User: How can a nanobody grip a surface that mixes exposed hydrophobic side chains with hydroxyls and positive charges? My target is the galactitol-specific phosphotransferase enzyme IIB component from the Terrabacteria group.

Target sequence: MVSKKVLVCCGTGIATSVQVANKLQRLLKDRGINATMKECKAVEVPAQTAAFKPDAIVSTTVVKSPAEGIKVYRGVAFLTGVGADKLADEIAADLKG

Starting nanobody: EVQLVESGGGLVQPGGSLRLSCAASGFISNTVAGAWFRQAPGKEREGVSGISIRDGETYYADSVKGRFTISSDNAKNTVYLQMNSLRPEDTAVYYCARWVPVKRGGRYTGYEPYWGKGTLVTVSS

Predicted structure:
Amino acid sequence: MVSKKVLVCCGTGIATSVQVANKLQRLLKDRGINATMKECKAVEVPAQTAAFKPDAIVSTTVVKSPAEGIKVYRGVAFLTGVGADKLADEIAADLKG
Amino acid sequence: EVQLVESGGGLVQPGGSLRLSCAASGFISNTVAGAWFRQAPGKEREGVSGISIRDGETYYADSVKGRFTISSDNAKNTVYLQMNSLRPEDTAVYYCARWVPVKRGGRYTGYEPYWGKGTLVTVSS
């Protein structure tokens, strides 16, 4: 079990993506990753990246990567469930990598 | 009240094509995602395709990838599913779903899906 930190964000005005964070955390656990999840608004991503130092960012909206070495993934798959397993495989492989 | 209306289902021969439409009626704003699901008799509902409404990123089940294409026309508030090279195993009731932010007490608290009533697709000789 590998420990990692994941920042999850939504569009402006949406305070939480609990559905996305919970789904992703479960899928990563199935793939051997114990993920600490933190949620924020899209506009908060630069500040939260500096404070939380996530290993990956998952967003339901378009967000620029705030730093080299931190990938931003599109989280809509974890909301709808369609393509969620494939995306979780990708994220887990990258996090282990 | 938000309602989703699917259309475009019907009977088609194997190898044929259909285009499903999912039009929203009523007020829908800030939709973040659309998706198509299907349910064959005696089976659980399964995800077919999804789309990120704002940026157009698409997702597909392995069983339909390369044959089905999801798209959206945001000006018409409509999501489409182009189904090509249809097979008998694609026979199902197809449902569209749309995710919108939900407010409670003046704050967004998450996303809630709205579902259509379904349209039947039958692929048979």
């Amino acid at each position: 079990m590998v420990s990692k930190k994941v920042l999850v964000c939504c569009g402006t005005g949406i305070a939480t993506s609990v559905q996305v964070a919970n789904k992703l955390q479960r899928l990563l656990k199935d793939r051997g990753i114990n993920a600490t999840m933190k949620e924020c608004k899209a506009v908060e991503v630069p500040a939260q990246t500096a404070a939380f130092k996530p290993d990956a960012i998952v967003s339901t909206t378009v967000v620029k990567s705030p730093a080299e070495g931190i990938k931003v993934y599109r989280g809509v798959a974890f909301l709808t469930g369609v393509g969620a397993d494939k995306l979780a495989d990708e994220i887990a492989a990258d996090l282990k990598g | 009240e938000v309602q989703l209306v699917e259309s475009g289902g019907g009977l088609v021969q194997p190898g044929g094509s259909l285009r499903l439409s999912c039009a929203a009626s009523g007020f829908i704003s800030n939709t973040v995602a659309g998706a198509w699901f299907r349910q064959a008799p005696g089976k659980e509902r399964e995800g077919v395709s999804g789309i990120s409404i704002r940026d157009g990123e698409t997702y597909y089940a392995d069983s339909v990838k390369g044959r089905f294409t999801i798209s959206s026309d945001n000006a018409k508030n409509t999501v489409y599913l182009q189904m090509n090279s249809l097979r008998p195993e694609d026979t199902a009731v197809y449902y569209c779903a749309r995710w919108v932010p939900v407010k409670r007490g003046g704050r967004y608290t998450g996303y809630e899906p709205y579902w259509g009533k379904g349209t039947l697709v039958t692929v048979s000789s």

Reply: It must cover the greasy patches without burying polar groups unpartnered. Initially, binder Trp99 in CDR3 rests on the target's helical Leu79 and Thr80, while Asp55 and Glu57 in CDR2 form salt bridges with target Arg74. Numbering is sequential along each chain, rather than an antibody scheme. All structures and outcomes here are computed, and none has been tested experimentally.

User: The starting design is our incumbent. Does R54D/W99I/Y111H enhance binding?

Reply: No, predicted binding falls sharply. In CDR2, Asp54 gains a hydrogen bond to target Thr61. In CDR3, however, Ile99 only grazes target Leu79 and Thr80, and His111 trades tyrosine's packing against target Cys10 and Ile14 for a hydrogen bond to Thr16. Lost hydrophobic coverage may outweigh the polar gains.

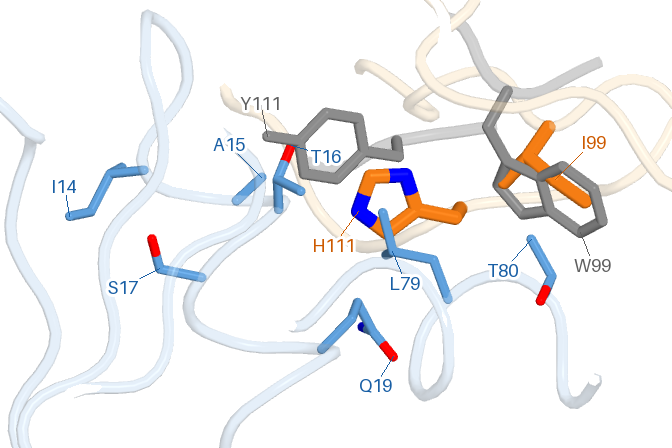
Y111H and W99I near target Thr16, Gln19, Leu79 and Thr80, with old side chains gray, new ones orange and target residues blue. The close-ups each come from a single predicted structure, whose polar contacts are dashed; some don't hold up in repeat predictions, and the text doesn't count them.

User: Would G110I compromise the hold?

Reply: Yes, the modelled hold weakens. Isoleucine reaches target Ala15 and Gln19, but binder Pro101 and Tyr108 leave target Ile14. Replacing flexible glycine may reshape CDR3.

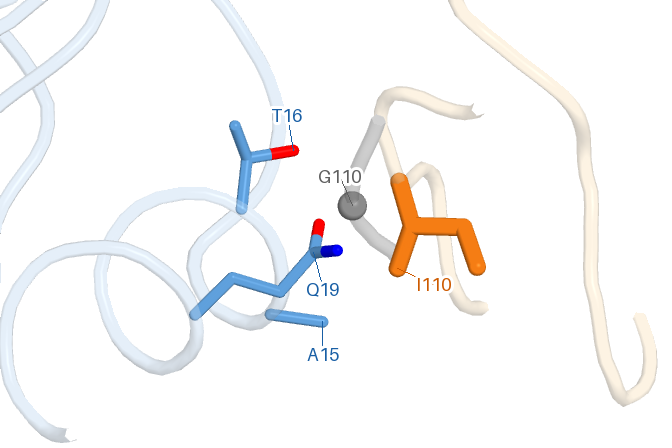
G110I beside target Ala15, Thr16 and Gln19.

User: True or false: I51K/R54P/E57D would favor binding.

Reply: False; it is predicted to disfavor binding strongly. Asp57 keeps the salt bridge to target Arg74, while Lys51 and Pro54 make no lasting contact. Packing on target Ile14 also diminishes. The added charge or proline might disturb CDR2, though the contacts cannot settle this.

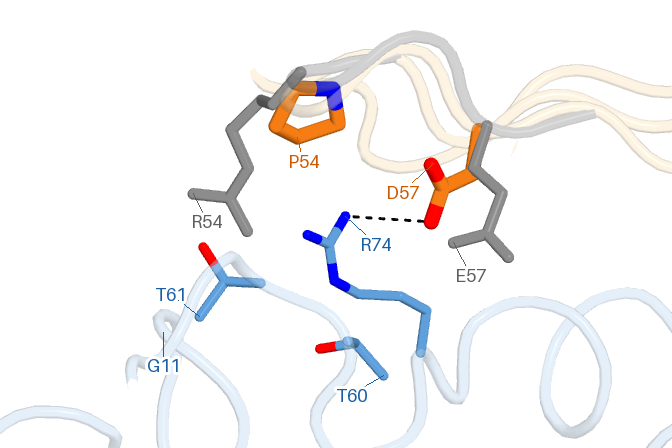
E57D and R54P near target Thr61 and Arg74.

User: Does R54E/G110P/Y111G improve binding?

Reply: No, computed binding drops. Glu54 hydrogen-bonds to target Thr61 and Pro110 meets target Gln19, but Gly111 gives up tyrosine's packing on target Cys10, Ile14 and Leu79. That lost coverage is one plausible cause.

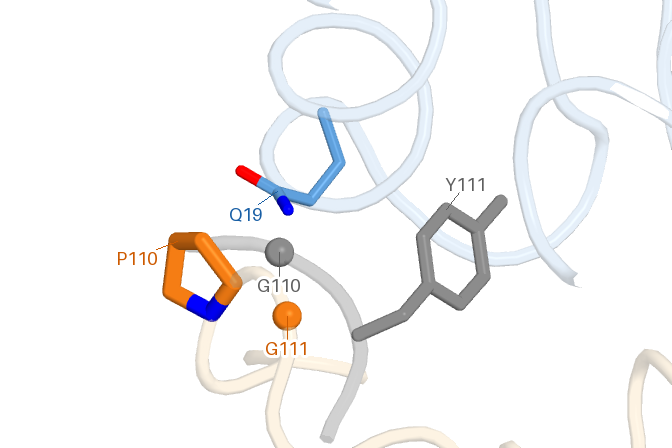
Y111G and G110P near target Gln19, with the old binder laid onto the new pose.

User: Would D55E loosen the grip?

Reply: Yes, according to the prediction. Aspartate lies against target Val62 and pairs with Arg74; glutamate loses both and settles on Thr61. The charge is identical, so the extra methylene probably misplaces the carboxylate.

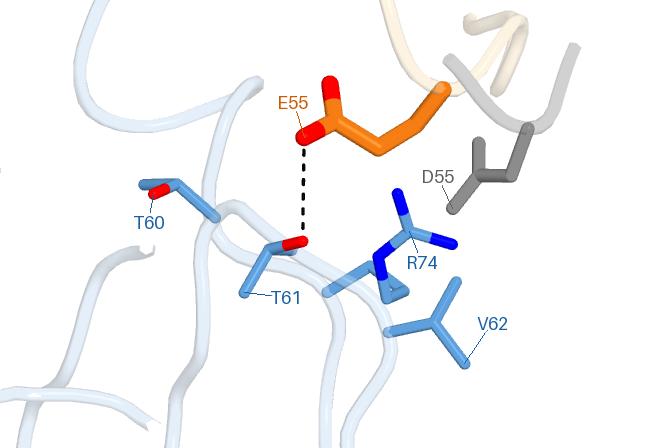
D55E among target Thr61, Val62 and Arg74.

User: True or false: G50D would favor binding.

Reply: True in the model, and it becomes the incumbent. Glycine at this CDR2 position merely brushes target Val82. Aspartate packs there, forms a salt bridge with target Arg74 and hydrogen-bonds to Thr80, apparently filling a gap where its charge has partners. Binder Asp55 also gains hydrogen bonds to target Thr61 and the Val62 backbone.

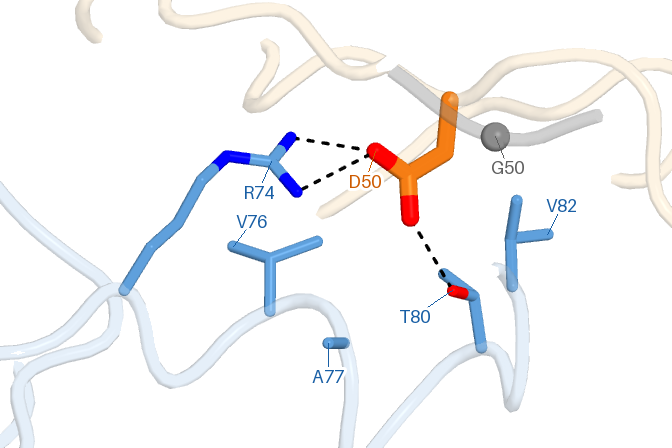
G50D among target Arg74, Thr80 and Val82.

User: With Asp50 carried forward, does Y59I/T109Y/G110M enhance binding?

Reply: No, the prediction is far poorer, with no reliable binding pose. In the incumbent, CDR2's Tyr59 covers target Val82 and Gly83, while Thr109 and Gly110 skim target Ala15. Removing the ring or crowding CDR3 could be responsible.

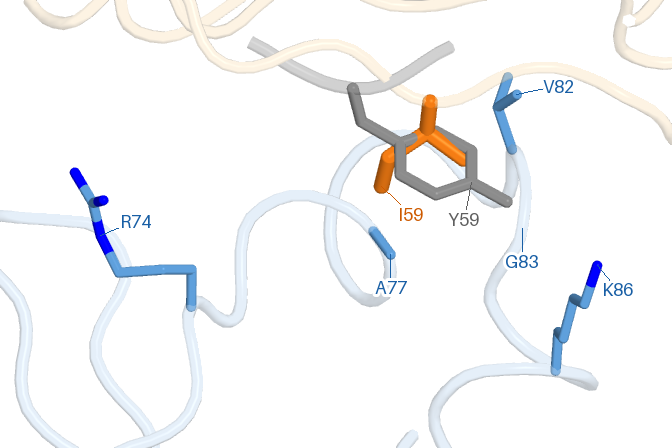
Y59I near target Val82 and Gly83.

User: Would D50M/I51P/Y111D compromise the hold?

Reply: Yes, severely in the model, which again finds no convincing arrangement. Methionine cannot reproduce Asp50's salt bridge to target Arg74, proline may distort CDR2, and Asp111 replaces a tyrosine that now contacts target Thr16 and Gln19. Their individual effects cannot be separated.

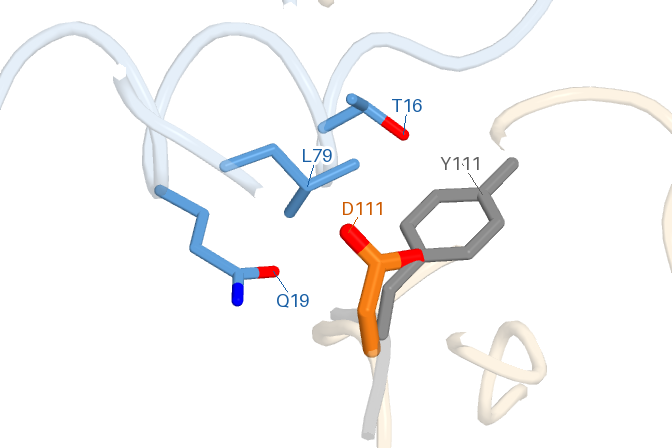
Y111D near target Thr16, Gln19 and Leu79, with the mutant laid onto the earlier pose.

User: True or false: R104Y would favor binding.

Reply: False; predicted binding is essentially unaffected, so Arg104 stays. Neither side chain at this CDR3 position consistently reaches the target.

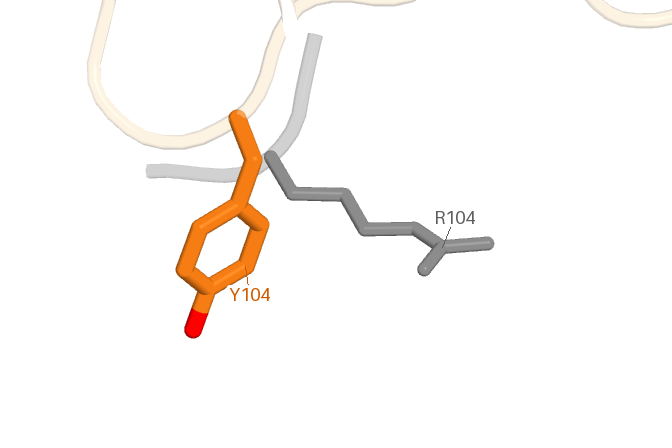
R104Y, with no target residue close enough to draw.

User: Does S52A/Y59E/Y108K strengthen binding?

Reply: No, it is expected to weaken it. Ala52 loses serine's hydrogen bond to the target's Thr60 backbone. Glu59 keeps target Val82 but loses Gly83, and a carboxylate probably suits that nonpolar patch poorly. Position 108 remains peripheral, while binder Val32 and Phe37 also lose packing.

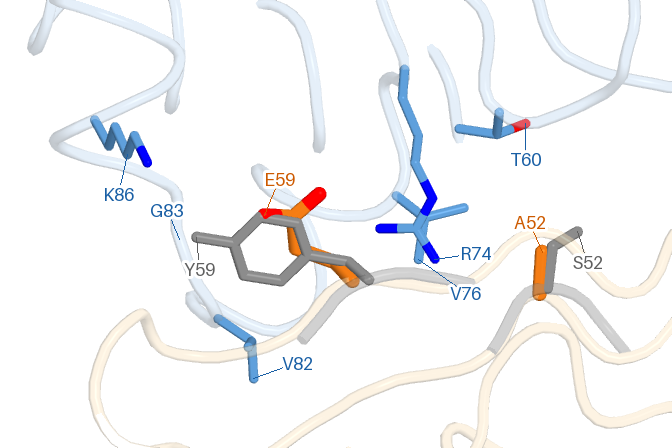
Y59E and S52A near target Thr60, Val82 and Gly83.

User: Would W99L weaken the hold?

Reply: Yes, the computed loss is large. Tryptophan spans target Leu79 and Thr80, whereas leucine reaches only Leu79, and binder Val32 slips off that residue. This lone mutation suggests that hydrophobicity is insufficient without the broad ring.

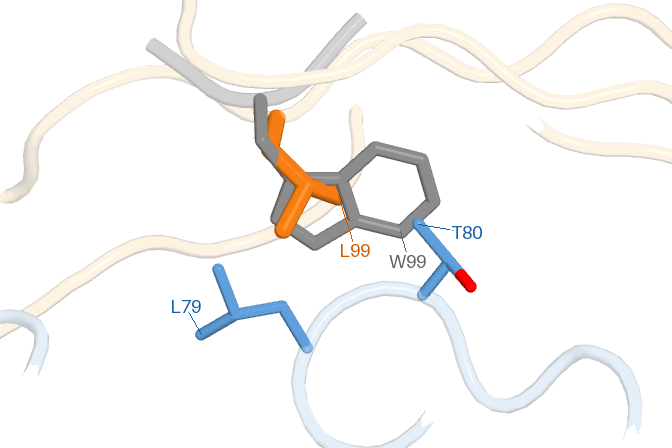
W99L against target Leu79 and Thr80.

User: True or false: T58V would favor binding.

Reply: False; modelled binding is about the same, and Thr58 stays. Both similarly shaped residues only graze target Arg74 from CDR2, so the hydroxyl seems dispensable.

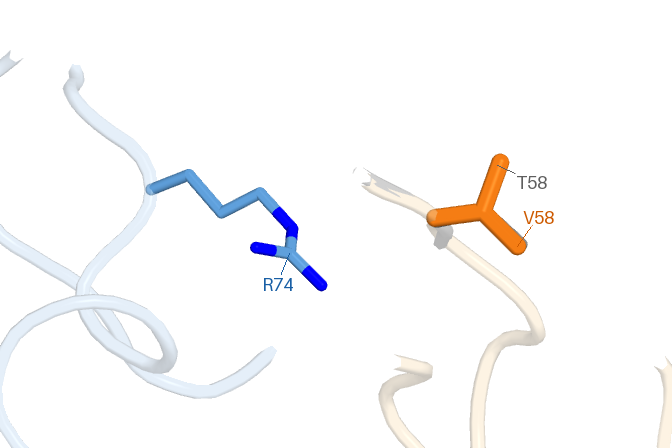
T58V near target Arg74.

User: Does D50W enhance binding?

Reply: No, predicted binding declines. Tryptophan adds packing on target Val76 and Ala77 and still hydrogen-bonds to Thr80, but forfeits the Arg74 salt bridge. Binder Asp55 takes over that pairing while losing its hydrogen bond to target Thr61. A compact acid apparently suits position 50 better than extra bulk.

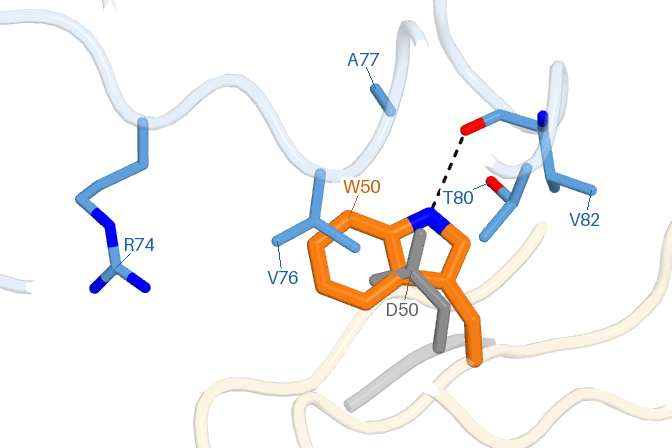
D50W among target Arg74, Val76, Ala77, Thr80 and Val82.

User: Would I51T compromise the hold?

Reply: Unlikely; the predicted hold hardly changes, and Ile51 stays. Either residue sits at the fringe of target Arg74, and small contact losses elsewhere seem tolerated.

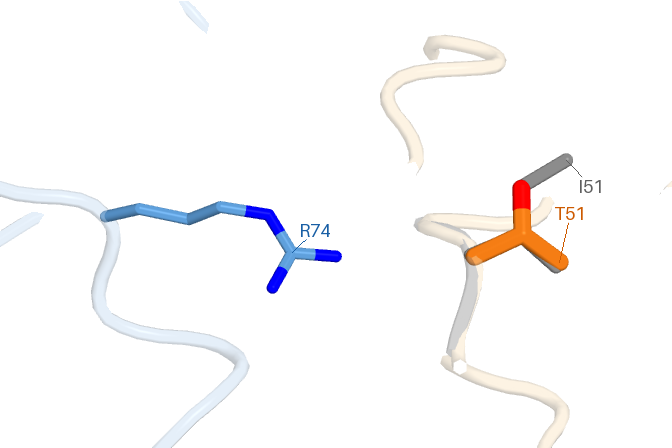
I51T near target Arg74.

User: True or false: T31V/P101L/Y111V would favor binding.

Reply: True by prediction, making this mutant the incumbent. Leu101 reaches target Thr12, where proline had no steady contact. Val111 gives up target Thr16 but packs on Leu79 and preserves the backbone hydrogen bond with Gln19. Val31 in CDR1 stays off the interface. Better CDR3 packing is plausible, though no single mutation can be credited.

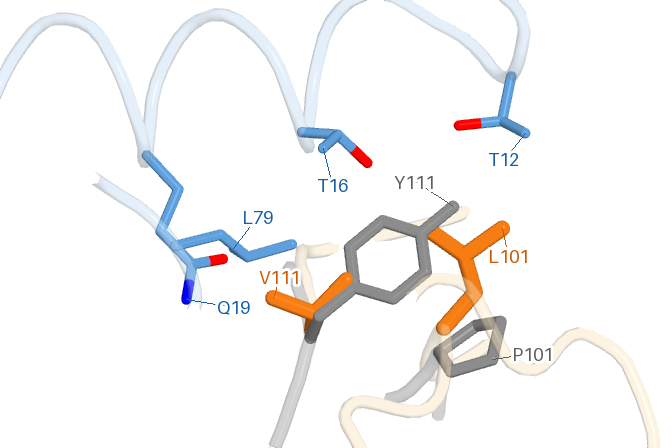
Y111V and P101L near target Thr12, Thr16, Gln19 and Leu79.

User: Building on that, does R54N/W99M/L101I enhance binding?

Reply: No, modelled binding decreases. Met99 retains target Thr80 but loses tryptophan's packing on Leu79 and hydrogen bond to its backbone. Ile101 shifts from target Thr12 to Thr16, and Asn54 makes no stable contact. Losing the indole is a likely contributor, given W99L.

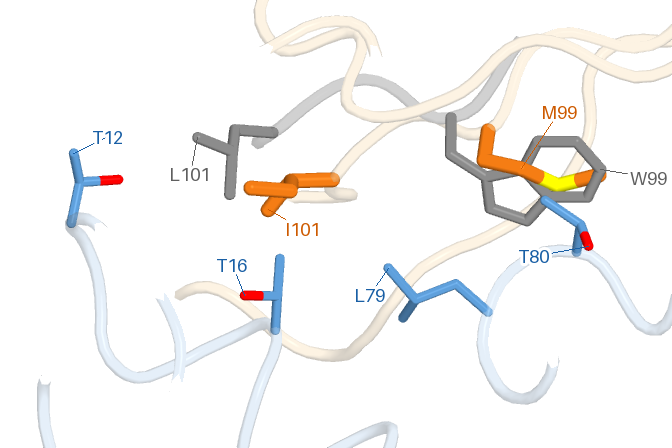
W99M and L101I near target Thr12, Thr16, Leu79 and Thr80.

User: Which design is best overall?

Reply: T31V/G50D/P101L/Y111V, with a confidently modelled interface and far better predicted binding than the start.

Final sequence: EVQLVESGGGLVQPGGSLRLSCAASGFISNVVAGAWFRQAPGKEREGVSDISIRDGETYYADSVKGRFTISSDNAKNTVYLQMNSLRPEDTAVYYCARWVLVKRGGRYTGVEPYWGKGTLVTVSS

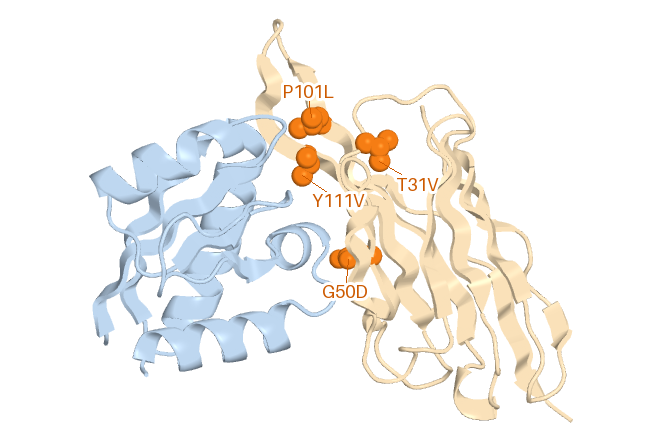
The final complex, with the target pale blue, the binder pale orange and side chains differing from the start as orange spheres.

User: So what does this target want from a binder?

Reply: The predictions favor a broad aromatic beside well-placed, short acids. Binder Trp99 covers target Leu79 and Thr80, Asp50 pairs with target Arg74 and Thr80, and Asp55 hydrogen-bonds to the target's Thr61–Val62 loop.

Around these, the favored design places Tyr59 and framework Phe37 on target Val82, and framework Asp62 against target Lys86. Aliphatic Leu101 and Val111 cover target Thr12 and Leu79, though their support comes only from a combined mutant.

The predictions disfavor shrinking Trp99, lengthening Asp55, putting tryptophan at 50 or replacing Gly110 with something bulky. The lone mutations at peripheral positions 51, 58 and 104 offer no gain, and new contacts tend not to help when they displace established ones.